The target is a DUF2845 domain-containing protein from Pseudomonas, and the sequence shown may be just one domain of it.

Target: MKSLTCALAATLLIALDAQASTFRCESKLVSVGDRTVEVQRKCGEPASRNFIGYSETQSGRQEMQVEEWVYGPTNGMYHYLRFVGGRLSEIESQRN

The binder is a nanobody of 124 residues.

Starting design: QVQLQESGGGLVQAGGSLRLSCAASGRTDSIKSVGWFRQAPGKEREFVATVIIGIGLKVYADFVKGRFTLSRDNAKNMVYLQMNSLKPEDTAVYYCGAGGRPGIPTGYGRYDYWGQGTQVTVSS

Co-folded model of the target and the binder:
Amino acid sequence: MKSLTCALAATLLIALDAQASTFRCESKLVSVGDRTVEVQRKCGEPASRNFIGYSETQSGRQEMQVEEWVYGPTNGMYHYLRFVGGRLSEIESQRN
Amino acid sequence: QVQLQESGGGLVQAGGSLRLSCAASGRTDSIKSVGWFRQAPGKEREFVATVIIGIGLKVYADFVKGRFTLSRDNAKNMVYLQMNSLKPEDTAVYYCGAGGRPGIPTGYGRYDYWGQGTQVTVSS
């Protein structure tokens, strides 16, 4: 049953650093899959928003906008939230 | 250590196609992103496309406009850039980069390992 260690790139079961599925902003949580509106309501205005490029739709067309929102610093940590087509797809944290 | 080797560059007429390959060898299990950048004479190295390995997310620069497509062959540790509808402004040395530093996946500073580059020249 504990053979699930290979399920997430070696980080699922212990620490979710670069591939975290949730992000805590004060007393609220946002999750991979959440829409931009939901994240902004829970976490407020990010320190920055950047369009970083396009990703593929299910049909292969490069039309899914990829945005990156940056939250922080909080205790020296910056949190990069990447949205694909308006849905949170990746959370990455970095200490500066 | 990771070594990267690009191939597939060359001279092509406008409207033509090329397929670039990036072969990775060495300790590739720690690589979180593999991307393509390009550098024309007198310009800064410019983001083209990248794949974030863990989640499989492919990100393309705006100028690509559907003309270039990334693909992977995990069994061969290969990443490919299919370039179609090439324009003279695509003329550059194309570099494959690999790494996994936190931060913006389109930033060339995120990448720790680089190939030597392959020249792409598009004639009008």

The site lies mostly on the target's strands, taking in F51 to E56, V66, E68, Y80, R82, V84, S89, E90, E92 and Q94, plus Q62 in a loop. Numbering runs sequentially along each chain, without an antibody scheme. All structures and outcomes here are computed, not measured. Every mutation is made in the binder and compared with the current lead, initially the starting design.

## Trial 1

Problem: What is the predicted effect on binding of P to N at position 102, in CDR3?

Solution: None. The proline rests against the target's E92 and Q94, while the asparagine makes a backbone hydrogen bond to Q94. The binder's R101 gains contacts, but its G103 loses a bond to the target's R82, so the changes may cancel. The lead is unchanged.

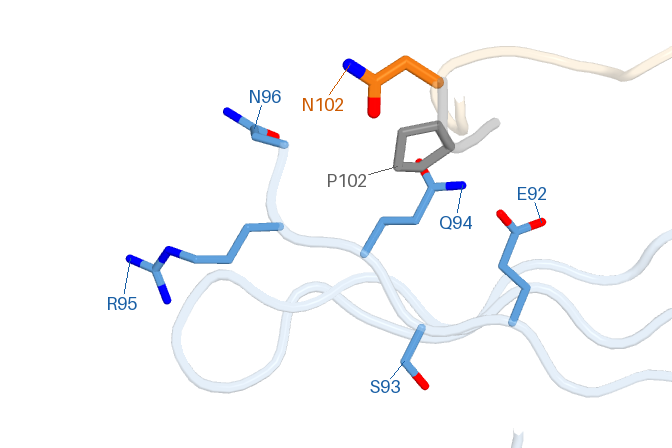
P to N at position 102 near the target's E92 and Q94, with the old side chain gray, the new one orange and target residues blue. Here and below, any dashes link polar atoms that lie close in one sampled model; a bond that most other predictions lack is treated as absent in the text.

## Trial 2

Problem: Does I to Y at position 55, in CDR2, affect predicted binding?

Solution: It seems to: binding weakens. Tyrosine keeps isoleucine's contact with the target's E90, and also touches S89 and hydrogen-bonds to its backbone. Added contacts do not explain a decline, though the ring may be too bulky here. I55 stays.

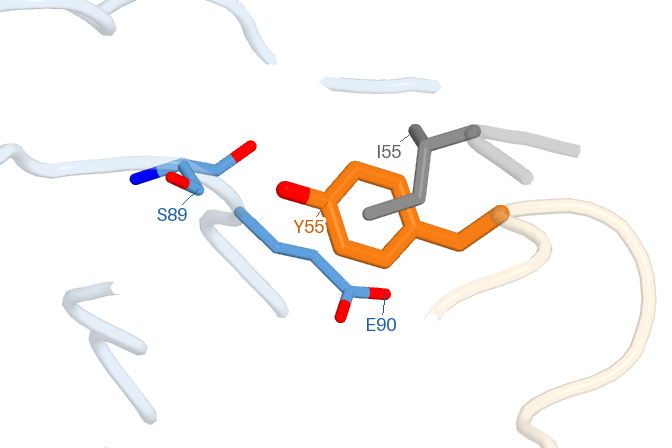
I to Y at position 55, with the target's S89 and E90.

## Trial 3

Problem: Suppose someone swaps in P to R at position 102 and R to K at position 110, both in CDR3. Would the model call that an upgrade?

Solution: No, more of a wash. R102 only grazes the target's R82 and E92. K110 gives up a salt bridge to the target's E92 but also escapes the like charge of R82, perhaps an even trade. Neither mutation is kept.

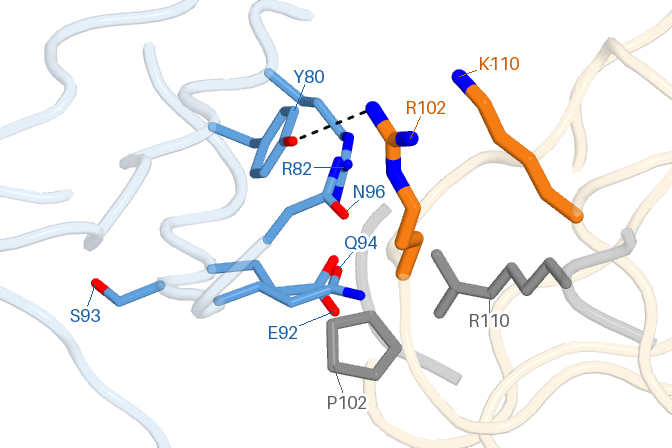
P to R at position 102 and R to K at position 110, with the target's R82, E92 and Q94.

## Trial 4

Problem: What word describes predicted binding after V to M at position 59, in CDR2?

Solution: Decline, and a steep one. Valine nestles against the target's I52, G53 and V66. With methionine the complex cannot be modelled reliably, so its contacts are unknown. A short, branched side chain probably fits this patch better than a long one. V59 stays.

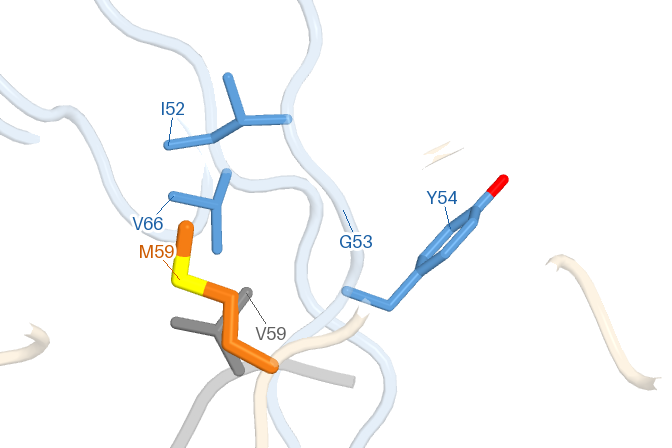
V to M at position 59, with the target's I52, G53 and V66.

## Trial 5

Problem: Does I to A at position 55 change predicted binding?

Solution: It doesn't appear to. Alanine still touches the target's E90, while several contacts shuffle elsewhere. Together with the tyrosine result, this suggests that the position tolerates shrinking better than growing. The lead keeps I55.

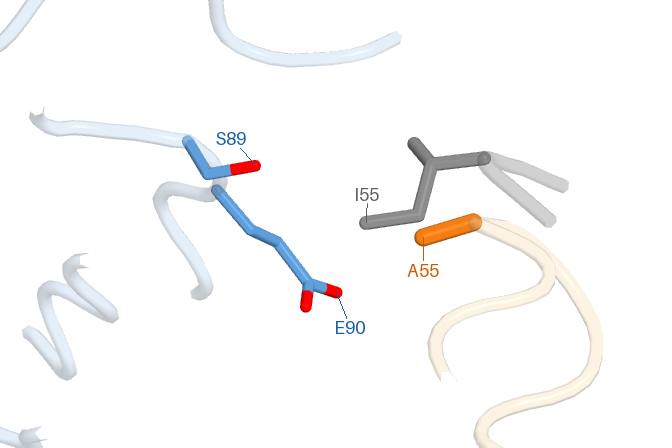
I to A at position 55, with the target's S89 and E90.

## Trial 6

Problem: Suppose CDR2 receives K to Y at position 58. Is an upgrade expected?

Solution: No, a major downgrade in predicted binding. Lysine forms a salt bridge with the target's E56 and a backbone hydrogen bond to S55. The tyrosine variant yields no trustworthy placement; the lost charge or the added ring could be responsible. K58 stays.

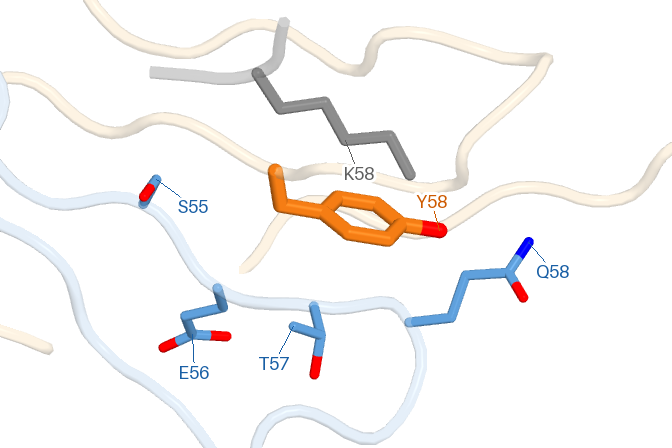
K to Y at position 58, with the target's S55 and E56.

## Trial 7

Problem: What does G to L at position 103, in CDR3, do to computed binding?

Solution: Nothing. Glycine's backbone bonds to the target's R82 and E92 give way to leucine lying against E92. The binder's D62 gains a contact while its I55, L57 and P102 each lose one. The lead stands.

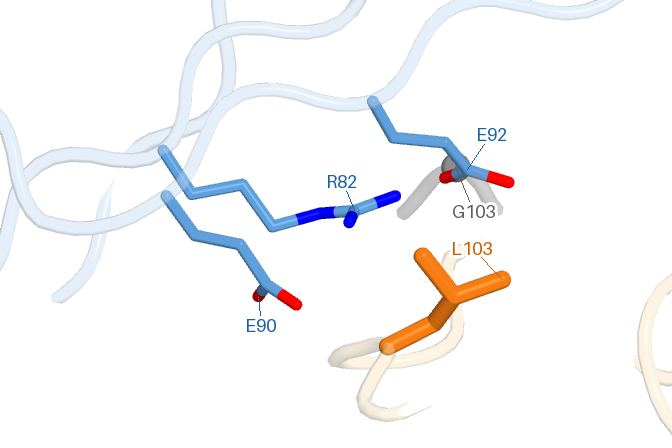
G to L at position 103, with the old binder overlaid on the new pose near the target's R82, E90 and E92.

## Trial 8

Problem: Does T to N at position 106, in CDR3, affect predicted binding?

Solution: It seems to: binding improves. Threonine touches the target's I52, whereas asparagine has no consistent partner, so the contacts leave the gain unexplained. Asparagine adopts turn conformations more easily and might suit the loop. This becomes the current lead.

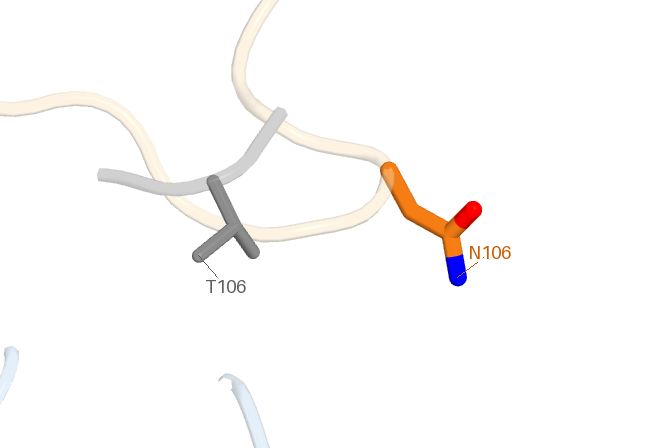
T to N at position 106, with the old binder overlaid on the new pose and no target residue close enough to draw.

## Trial 9

Problem: Suppose we try R to Q at position 101, in CDR3. Would predicted binding benefit?

Solution: No, it is about even. Arginine only brushes the target's E92 and Q94, and glutamine brushes Q94, so the charge seems to contribute little here. R101 stays.

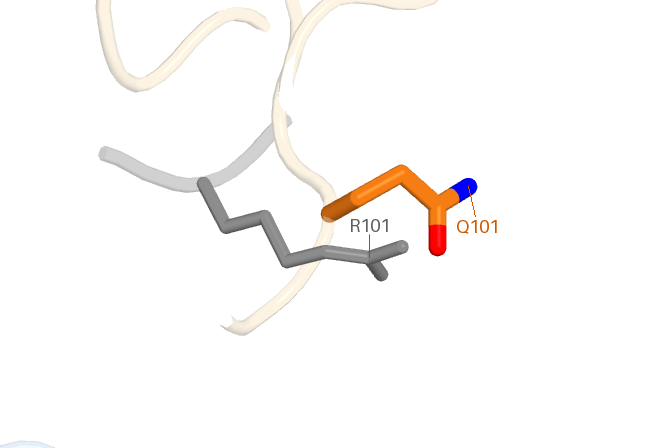
R to Q at position 101, with the old binder overlaid on the new pose and no target residue close enough to draw.

## Trial 10

Problem: Which word sums up predicted binding after L to V at position 57, in CDR2?

Solution: Decline. Leucine sits against the target's V84, while the shorter valine scarcely reaches V84 or S55. The binder's I55 and P102 lose contacts too. This hydrophobic pairing probably needs leucine's length, and L57 stays.

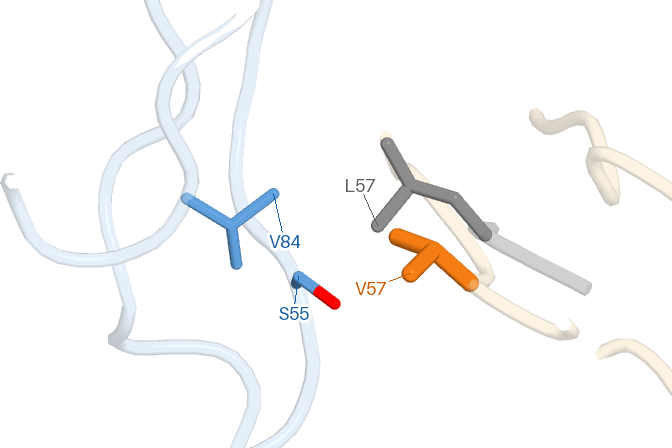
L to V at position 57, with the target's S55 and V84.

## Trial 11

Problem: Do P to N at position 102 and G to L at position 103 together alter predicted binding?

Solution: They seem to: binding improves. Where proline only touches the target's E92, N102 hydrogen-bonds to E90 and, through its backbone, to R82 and E92. Unlike proline, asparagine has both a backbone NH and an amide side chain to offer these charged residues. L103 lightly touches the target's R82, where glycine now has no steady partner. Each mutation was neutral alone, so the gain may need the pair, or the newer N106. Both join the lead.

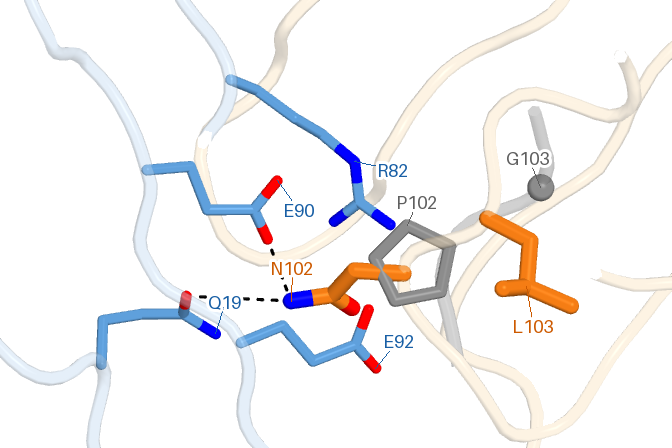
P to N at position 102 and G to L at position 103, with the target's R82, E90 and E92.

## Trial 12

Problem: Suppose K to V at position 32, in CDR1, accompanies I to N at position 52, in CDR2. Is that a predicted upgrade?

Solution: No, a downgrade. V32 loses lysine's salt bridge to the target's D17. N52 hydrogen-bonds to the target's E90 instead of leaning on it, and the binder's N102 loses its packing there. Either mutation could be responsible, and neither is kept.

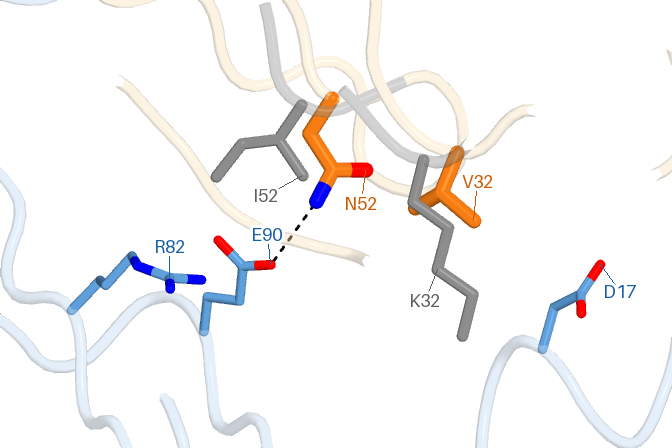
K to V at position 32 and I to N at position 52, with the target's D17, R82 and E90.

## Trial 13

Problem: What is the modelled consequence for binding of R to L at position 101?

Solution: Decline. In this lead, arginine hydrogen-bonds to the target's Q94, which leucine can only rest against. The binder's N102 also loses its hold on the target's E90. Since glutamine was tolerated earlier, polarity may matter more than charge. R101 stays.

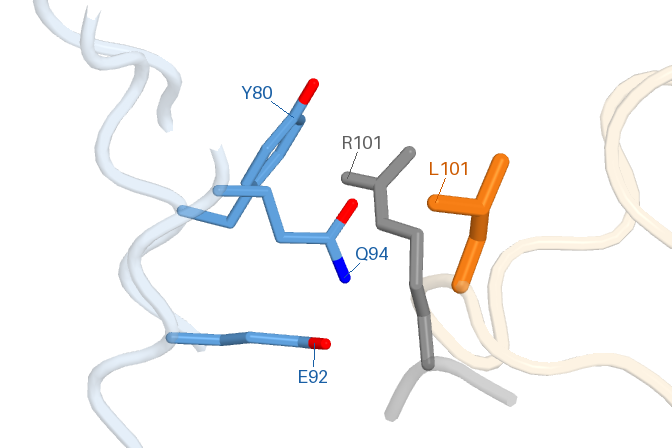
R to L at position 101, with the target's Y80, E92 and Q94.

## Trial 14

Problem: Do N to Y at position 106 and Y to W at position 108, both in CDR3, affect predicted binding?

Solution: They seem to: binding weakens. Y108 hydrogen-bonds to the target's S48 and lies against V70 and Y80, and tryptophan retains none of this. N106 skims the target's N50, while Y106 finds no lasting partner. The binder's N102 again lets go of the target's E90. The larger rings may displace the loop, and both are dropped.

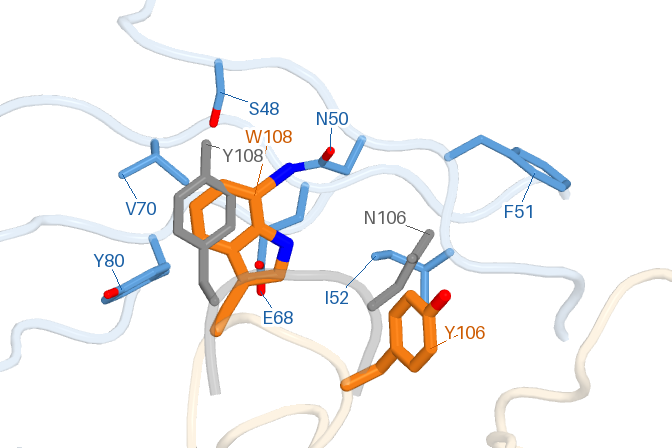
N to Y at position 106 and Y to W at position 108, with the target's S48, N50, V70 and Y80.

## Trial 15

Problem: Suppose someone combines S to L at position 33, in CDR1, with G to D at position 107, in CDR3. Would predicted binding be upgraded?

Solution: Yes, an upgrade. Neither position holds a steady target contact before or after, so the effect is probably indirect. The binder's I52 moves from the target's E90 to R82, N102 adds a hydrogen bond to R82, and L103 meets Y80, while the binder's I55 and R101 each lose a contact. The credit cannot be divided, and both enter the lead.

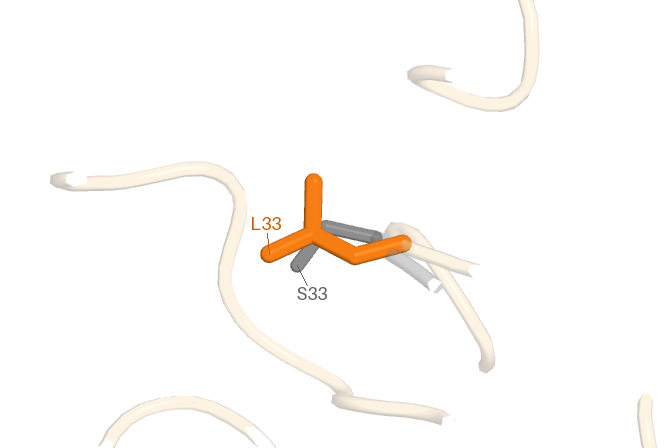
S to L at position 33, with no target residue close enough to draw.

## Trial 16

Problem: What verdict fits predicted binding after I to W at position 55 and N to A at position 102?

Solution: Decline, and a large one. W55 touches the target's E90 as isoleucine does. A102 keeps the backbone bond to the target's R82 but loses the side-chain bonds to R82 and E90. Those losses are a plausible cause, though a ring at position 55 also fared poorly before. The lead is unchanged.

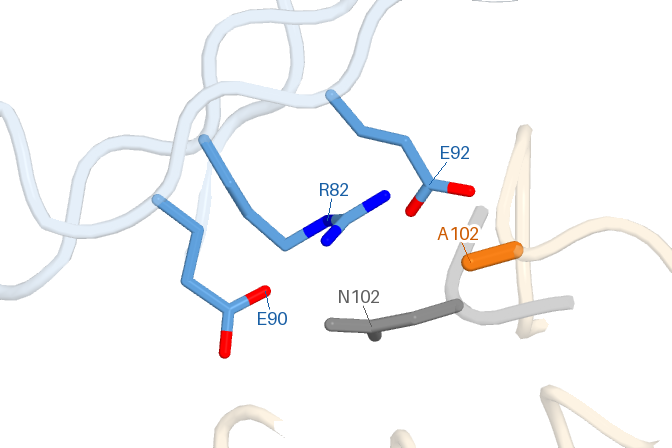
N to A at position 102, with the target's R82, E90 and E92.

## Trial 17

Problem: Does R to Y at position 110 affect predicted binding?

Solution: It seems to: binding improves. Arginine no longer has its original salt bridge in this lead, and tyrosine makes no regular target contact either. The only addition is the binder's L57 touching the target's S55, so the cause is unclear. Y110 is kept.

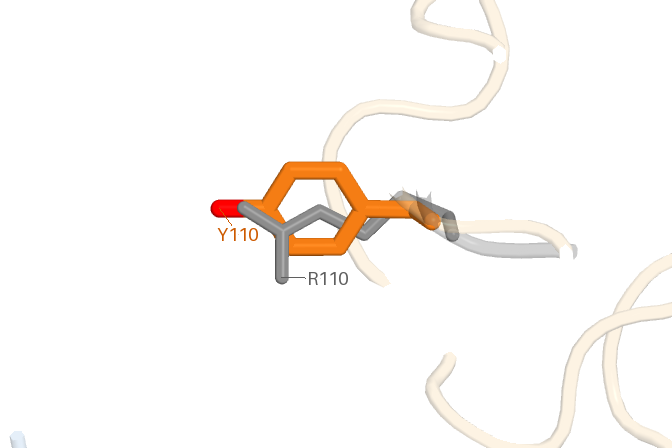
R to Y at position 110, with no target residue close enough to draw.

## What the predictions favor

The best design carries L33, N102, L103, N106, D107 and Y110. It is predicted to bind far better than the start, with a confidently modelled interface.

Final design: QVQLQESGGGLVQAGGSLRLSCAASGRTDSIKLVGWFRQAPGKEREFVATVIIGIGLKVYADFVKGRFTLSRDNAKNMVYLQMNSLKPEDTAVYYCGAGGRNLIPNDYGYYDYWGQGTQVTVSS

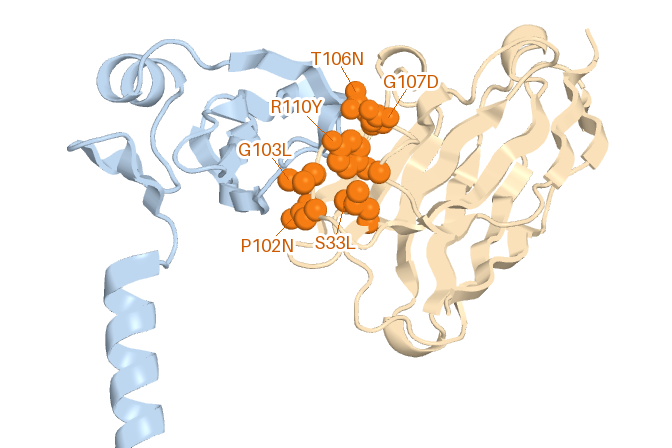
The final complex, with the target pale blue, the binder pale orange and the side chains that differ from the start as orange spheres.

Along the target's I52 to E56 strand, the predictions favor the original residues: compact V59 against the target's I52, G53 and V66, lysine at 58, and L57 reaching the target's V84. The framework helps, with the binder's Y60 pairing backbones with the target's Y54 and hydrogen-bonding to E56.

At the target's charged R82 and E90, they favor a small hydrogen-bonding side chain, N102, beside a polar residue at 101. Hydrophobic residues surround it: the binder's L103 and I104 cover the target's Y80, and its I52 and P105 flank R82. N106 ultimately bonds to the backbone of the target's F51. L33, D107 and Y110 accompany gains without steady contacts of their own.

The predictions discourage aromatic rings at binder positions 55 and 58, methionine at 59, valine at 57, leucine at 101, and enlarging 106 and 108 together.